The target is ferrous iron transport protein A from Bifidobacterium.

Target sequence: MALPRQIPSGARVVVRVIEGVDPADGRTKFRDFVGHVLAWDGRTLELSRDAAANGSRPQQRVSIDADTIATLKPVPERPRVRP

Starting nanobody, numbered sequentially along the chain: EVQLVESGGGLVKPGGSLRLSCAASGFTFSDYAMAWFRQAPGKEREFVSAIFRLGITEYADSVKGRFTISRDNAKNSLYLQMNSLRAEDTAVYYCAADNKKIAYRWTPSTMDYWGQGTLVTVSS

All the structures and binding effects we discuss are computed predictions, not measurements.

## Trial 1: positions 55 and 102

We evaluate arginine in place of the binder's Gly55, together with leucine in place of Ile102. This binder is predicted to bind more strongly than the start, and becomes the reference, the design we build on and compare against. Arg55, like the glycine, only grazes target Glu46. Leu102 still rests on target Val17, Glu19 and Phe33, but no longer on Thr68. These contacts don't explain the gain, and we can't credit either mutation alone.

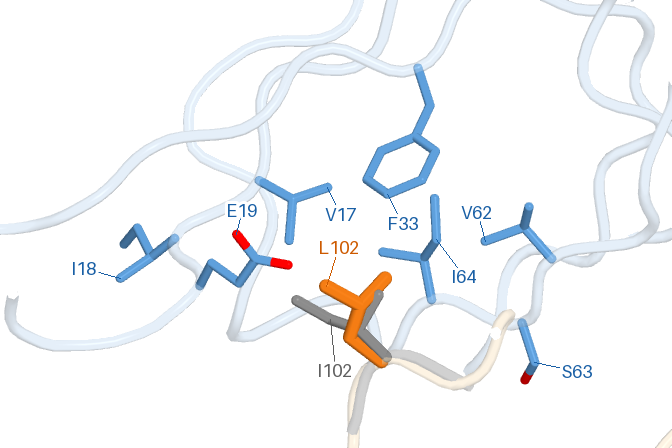
Leucine (orange) in place of Ile102 (gray), with target residues including Val17, Glu19 and Phe33 in blue. These views use one predicted model apiece and draw its polar contacts as dashes; only those that persist from model to model count as bonds in the text.

## Trial 2: position 102

We flag serine in place of Leu102 as probably far looser than the reference, by prediction. Leucine lies against target Val17, Glu19 and Phe33, whereas the serine variant has no reliable placement. A small polar side chain presumably can't cover that largely hydrophobic patch, so we keep leucine.

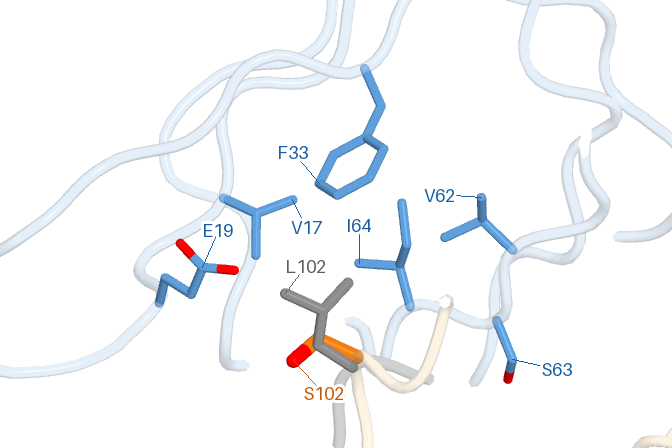
Serine in place of Leu102, overlaid on the reference pose, near target Val17, Glu19 and Phe33.

## Trial 3: positions 52 and 101

With serine in place of Phe52 and proline in place of Lys101, predicted affinity declines sharply. Phe52 sits on target Glu46, Arg61, Val62 and Ser63. Lys101 makes a backbone hydrogen bond with target Asp65 and a salt bridge with Asp67. The variant's pose is uncertain, and either mutation could be responsible: serine removes the ring, while proline removes the charge and the backbone NH. We keep neither.

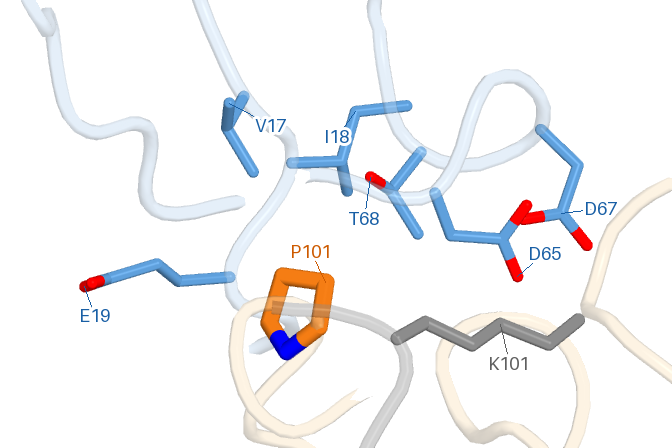
Proline in place of Lys101, near target Asp65, Asp67 and Thr68.

## Trial 4: position 58

Modelling arginine in place of Glu58 suggests much poorer binding to the target. The glutamate leans on target Arg61, and no dependable pose emerges once it is replaced. Putting one positive charge beside another is a plausible cause. Glu58 stays.

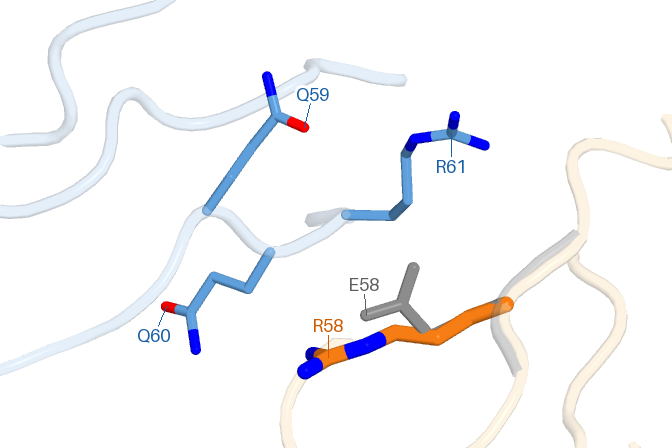
Arginine in place of Glu58, overlaid on the reference pose, near target Gln59, Gln60 and Arg61.

## Trial 5: position 104

We evaluate tryptophan in place of Tyr104. This binder is expected to bind more weakly than the reference. The tyrosine hydrogen-bonds to target Glu19 and Arg31 while nestling against Phe33, Gln60 and Val62. Tryptophan is bulkier and lacks the hydroxyl; either could matter, though we have no trustworthy pose to inspect. We retain tyrosine.

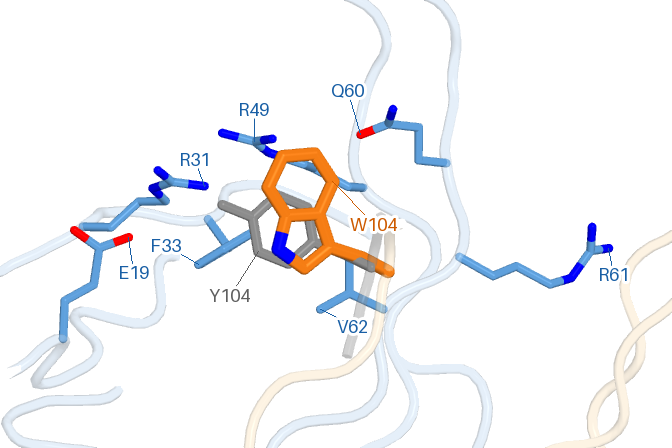
Tryptophan in place of Tyr104, near target Glu19, Arg31, Phe33 and Val62.

## Trial 6: position 56

We flag tyrosine in place of Ile56, with a prediction of far looser binding. Isoleucine fits against target Leu38, Glu46 and Arg61, with a backbone hydrogen bond to Glu46. The variant can't be placed with confidence, perhaps because a long aromatic side chain crowds this spot. The reference stands.

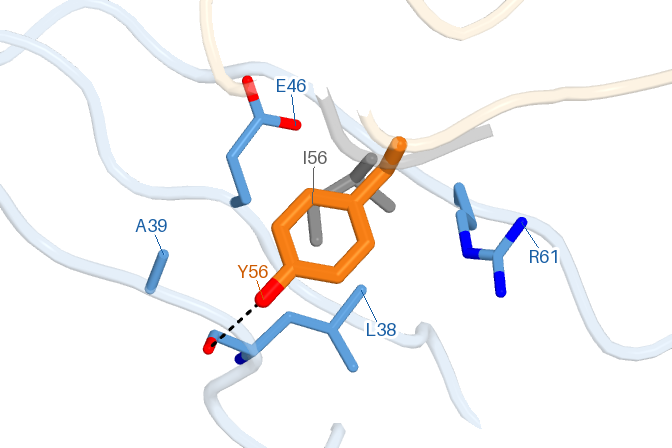
Tyrosine in place of Ile56, near target Leu38, Ala39, Glu46 and Arg61.

## Trial 7: position 56

With phenylalanine in place of Ile56, computed affinity declines. The ring keeps contact with target Leu38, Glu46 and Arg61 and also reaches Ala39, but the backbone hydrogen bond to Glu46 disappears. Accommodating the ring seems to cost more than the extra contact returns, so we set it aside.

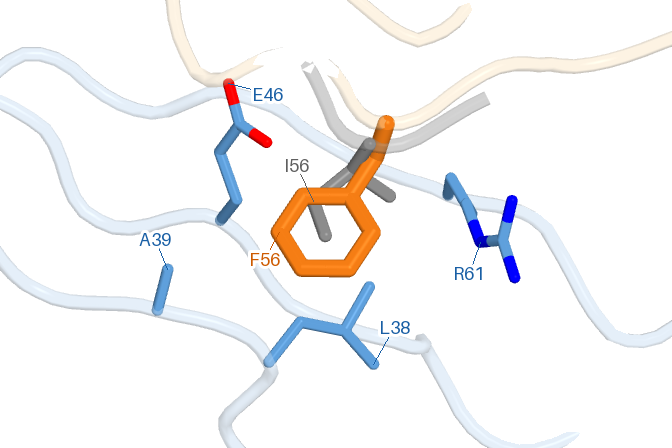
Phenylalanine in place of Ile56, near target Leu38, Ala39, Glu46 and Arg61.

## Trial 8: position 105

Modelling tryptophan in place of Arg105 suggests poorer binding. The binder's arginine sits near target Arg31, so you might expect that removing a like charge would help. But tryptophan finds no lasting contact with the target, and the contacts leave the decline unexplained. Arg105 remains.

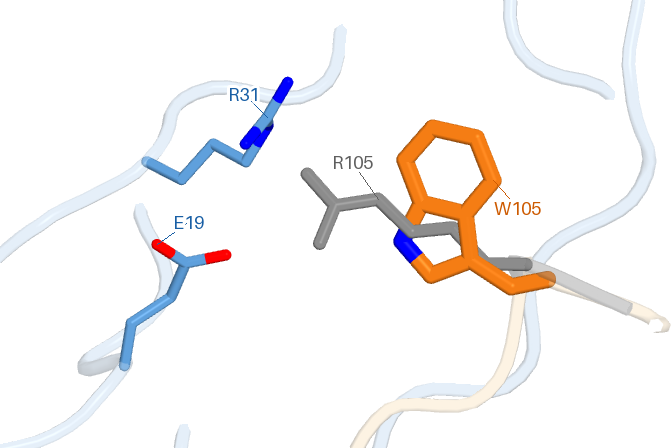
Tryptophan in place of Arg105, with target Glu19 and Arg31.

## Trial 9: positions 56 and 57

We evaluate phenylalanine in place of Ile56 with aspartate in place of Thr57. This binder is predicted to bind more weakly than the reference. Position 56 loses its backbone hydrogen bond to target Glu46 and trades contact with Arg61 for Ala39. Position 57 loses its backbone hydrogen bond to target Arg61 and now only brushes it. Phenylalanine alone already does worse, so the aspartate's share is unclear. We drop both.

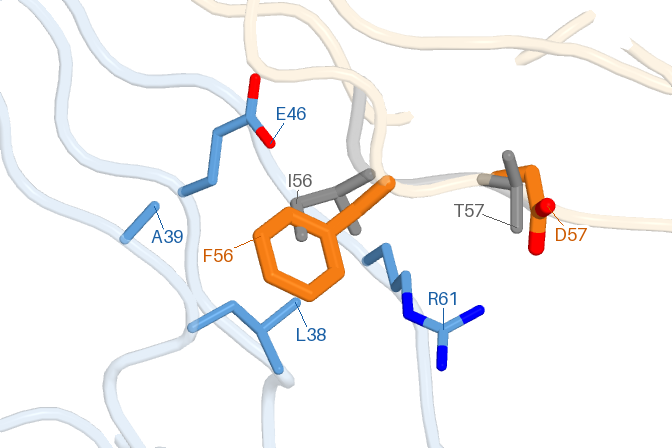
Phenylalanine in place of Ile56 and aspartate in place of Thr57, near target Leu38, Ala39, Glu46 and Arg61.

## Trial 10: position 55

We flag lysine in place of Arg55 as probably indistinguishable from the reference in predicted binding. Both side chains are positive, and both merely skim target Glu46, which fits a conservative swap at the edge of the interface. We continue with arginine.

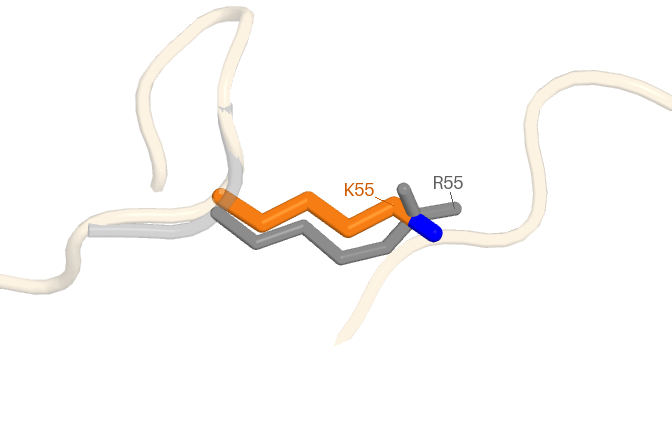
Lysine in place of Arg55, with no target residue close enough to draw.

## Trial 11: position 54

With methionine in place of Leu54, modelled affinity declines. Methionine preserves the contacts with target Ala39, Asp41, Thr44 and Glu46, including the backbone hydrogen bond to Glu46, and adds Trp40. The binder's Glu58 even gains a salt bridge with target Arg61. Nothing there accounts for the loss, although ordering a more flexible side chain may carry a cost. Leucine stays.

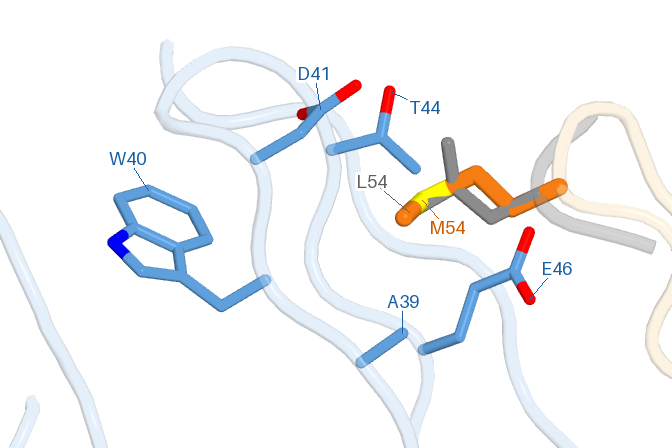
Methionine in place of Leu54, near target Ala39, Trp40, Asp41, Thr44 and Glu46.

## Trial 12: position 103

Modelling proline in place of Ala103 suggests much poorer binding. The alanine's backbone hydrogen-bonds to the backbone of Ser63, in a target strand, and the variant has no convincing pose. Proline lacks an amide hydrogen and constrains the chain, so it likely disrupts that pairing. We discard it.

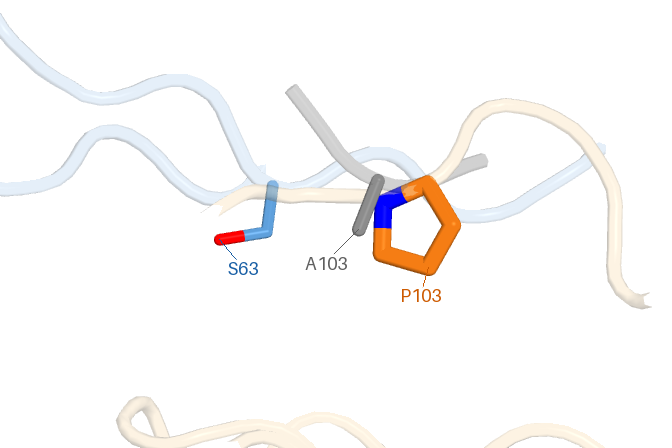
Proline in place of Ala103, overlaid on the reference pose, beside target Ser63.

## Trial 13: position 103

We evaluate isoleucine in place of Ala103. This binder is predicted to bind more strongly than the reference, and takes over that role. The backbone bond with target Ser63 persists, no new contact appears, and the binder's Thr57 actually loses its backbone bond to target Arg61. So the contacts offer no explanation. One possibility is that beta-branched isoleucine favors the extended backbone shape suited to pairing with a strand.

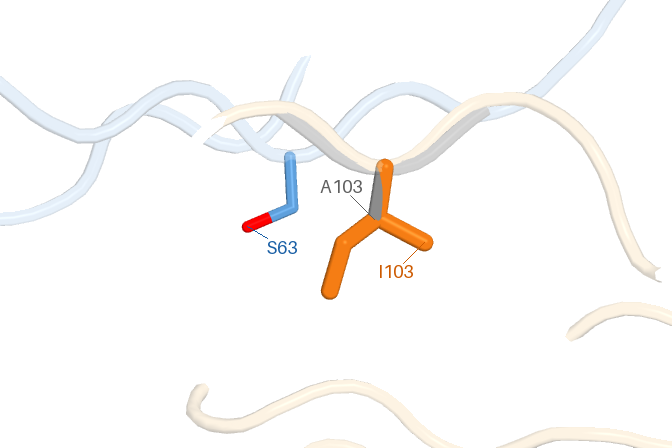
Isoleucine in place of Ala103, beside target Ser63.

## Trial 14: positions 52 and 101

We flag asparagine in place of Phe52 with threonine in place of Lys101, a pair expected to bind far more loosely than the reference. We give up both the ring lying on target Glu46 and Arg61 through Ser63, and the charge that pairs with target Asp67. No reliable pose results. Either loss could be to blame, and neither mutation goes forward.

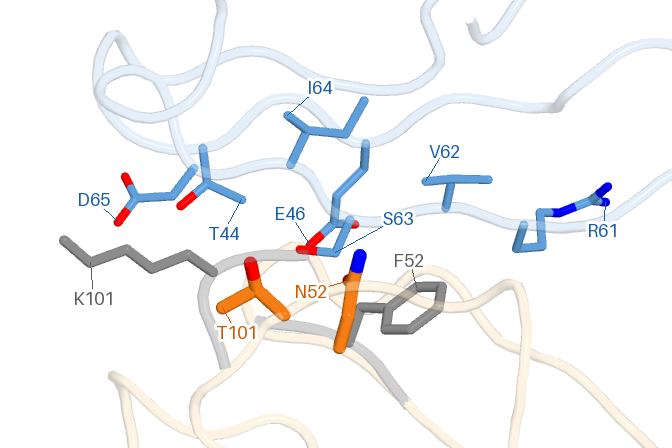
Asparagine in place of Phe52 and threonine in place of Lys101, overlaid on the reference pose, near target Glu46, Arg61, Ser63 and Asp65.

## Trial 15: positions 54 and 102

With isoleucine in place of Leu54 and phenylalanine in place of Leu102, predicted affinity falls steeply. In the reference, Leu54 covers target Ala39, Trp40, Asp41, Thr44 and Glu46, while Leu102 meets target Val17, Glu19 and Phe33. Both replacements are hydrophobic, which points toward a problem of shape, but the pose is uncertain and we can't say at which site. Both leucines stay.

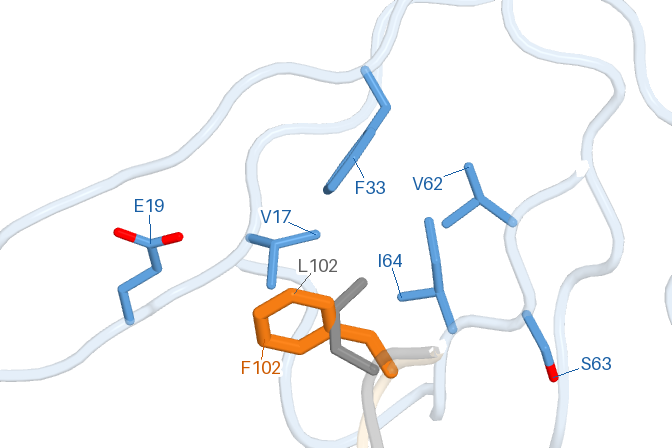
Phenylalanine in place of Leu102, near target Val17, Glu19 and Phe33.

## Trial 16: position 104

Modelling proline in place of Tyr104 suggests far poorer binding. Here the tyrosine contacts target Arg31, Phe33, Gln60 and Val62 and hydrogen-bonds to Glu19 and Arg31. The variant finds no clear placement. Proline probably can't span that surface, and may also distort the neighboring backbone pairing. The reference is unchanged.

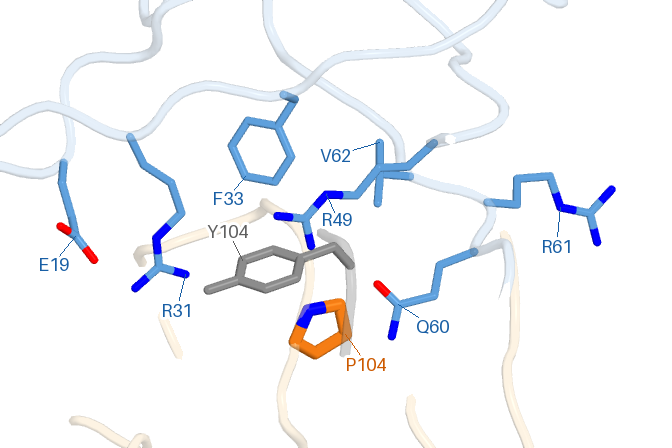
Proline in place of Tyr104, near target Glu19, Arg31, Phe33, Gln60 and Val62.

## Trial 17: position 104

We evaluate histidine in place of Tyr104. This binder is computed to bind much more weakly than the reference, and its pose is unresolved. The smaller, more polar ring may fall short of target Glu19 and Arg31 and cover Phe33 and Val62 less well. As with tryptophan, being aromatic doesn't appear to be enough. We keep tyrosine.

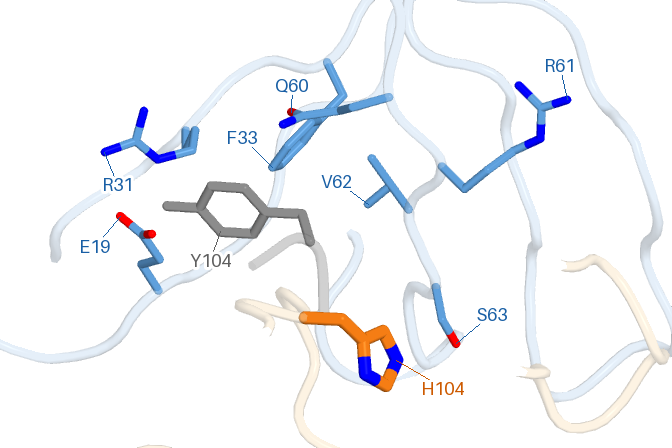
Histidine in place of Tyr104, overlaid on the reference pose, near target Glu19, Arg31, Phe33 and Val62.

## Trial 18: position 56

We flag threonine in place of Ile56 as probably tighter in predicted binding, and adopt it as the reference. Threonine keeps the contacts with target Leu38, Glu46 and Arg61, retains the backbone hydrogen bond to Glu46, and adds a side-chain hydrogen bond to that same residue. The likely advantage is a compact, branched shape that also offers a hydroxyl.

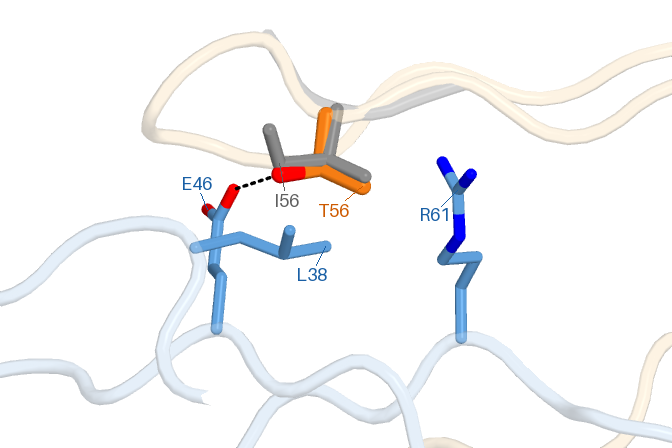
Threonine in place of Ile56, near target Leu38, Glu46 and Arg61.

## Trial 19: positions 52 and 56

Modelling tryptophan in place of Phe52 with valine in place of Thr56 suggests much poorer binding. Tryptophan touches the same target residues as phenylalanine: Glu46, Arg61, Val62 and Ser63. Valine keeps threonine's contacts except for the side-chain hydrogen bond to target Glu46. That missing bond may contribute, as may the larger ring, but we can't separate them. We take neither.

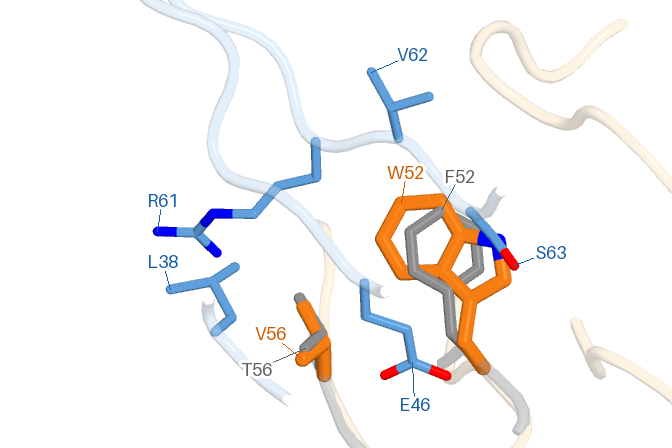
Tryptophan in place of Phe52 and valine in place of Thr56, near target Leu38, Glu46, Arg61, Val62 and Ser63.

## What this target wants

The best design overall comes from trial 18 and carries Arg55, Thr56, Leu102 and Ile103. It is predicted to bind far better than the start, with a confidently modelled interface.

Final sequence: EVQLVESGGGLVKPGGSLRLSCAASGFTFSDYAMAWFRQAPGKEREFVSAIFRLRTTEYADSVKGRFTISRDNAKNSLYLQMNSLRAEDTAVYYCAADNKKLIYRWTPSTMDYWGQGTLVTVSS

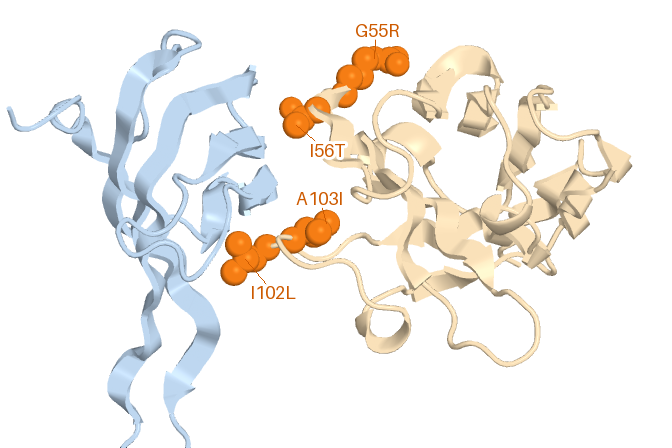
The whole final complex, with the target pale blue, the binder pale orange and the side chains that differ from the start as orange spheres.

Two binder loops carry most of this interface, while Asp31 in CDR1 adds a salt bridge to target Arg43. In CDR2, Arg53, Leu54 and Thr56 all make backbone hydrogen bonds to target Glu46, Arg53 pairs with target Asp41, and Thr57 again bonds to target Arg61. The predictions favor leucine over methionine at 54 and a small, hydrogen-bonding threonine at 56, with either arginine or lysine at 55. They also favor keeping Glu58 and Phe52, though we only see the latter changed alongside other mutations.

In CDR3, the predictions favor leucine at 102 against target Val17 and Phe33, isoleucine at 103 with its backbone paired to target Ser63, and arginine over tryptophan at 105. Lys101 supplies a positive charge for target Asp67, although it too is never tested alone. Tyr104 outperforms every replacement tried. In the final model it lies against target Arg31, Phe33, Gln60 and Val62 without its earlier hydrogen bonds, so its fit may matter as much as its hydroxyl.

Finally, the predictions favor avoiding proline at 103 and 104, aromatic rings at 56, serine at 102, and an arginine at 58 beside target Arg61.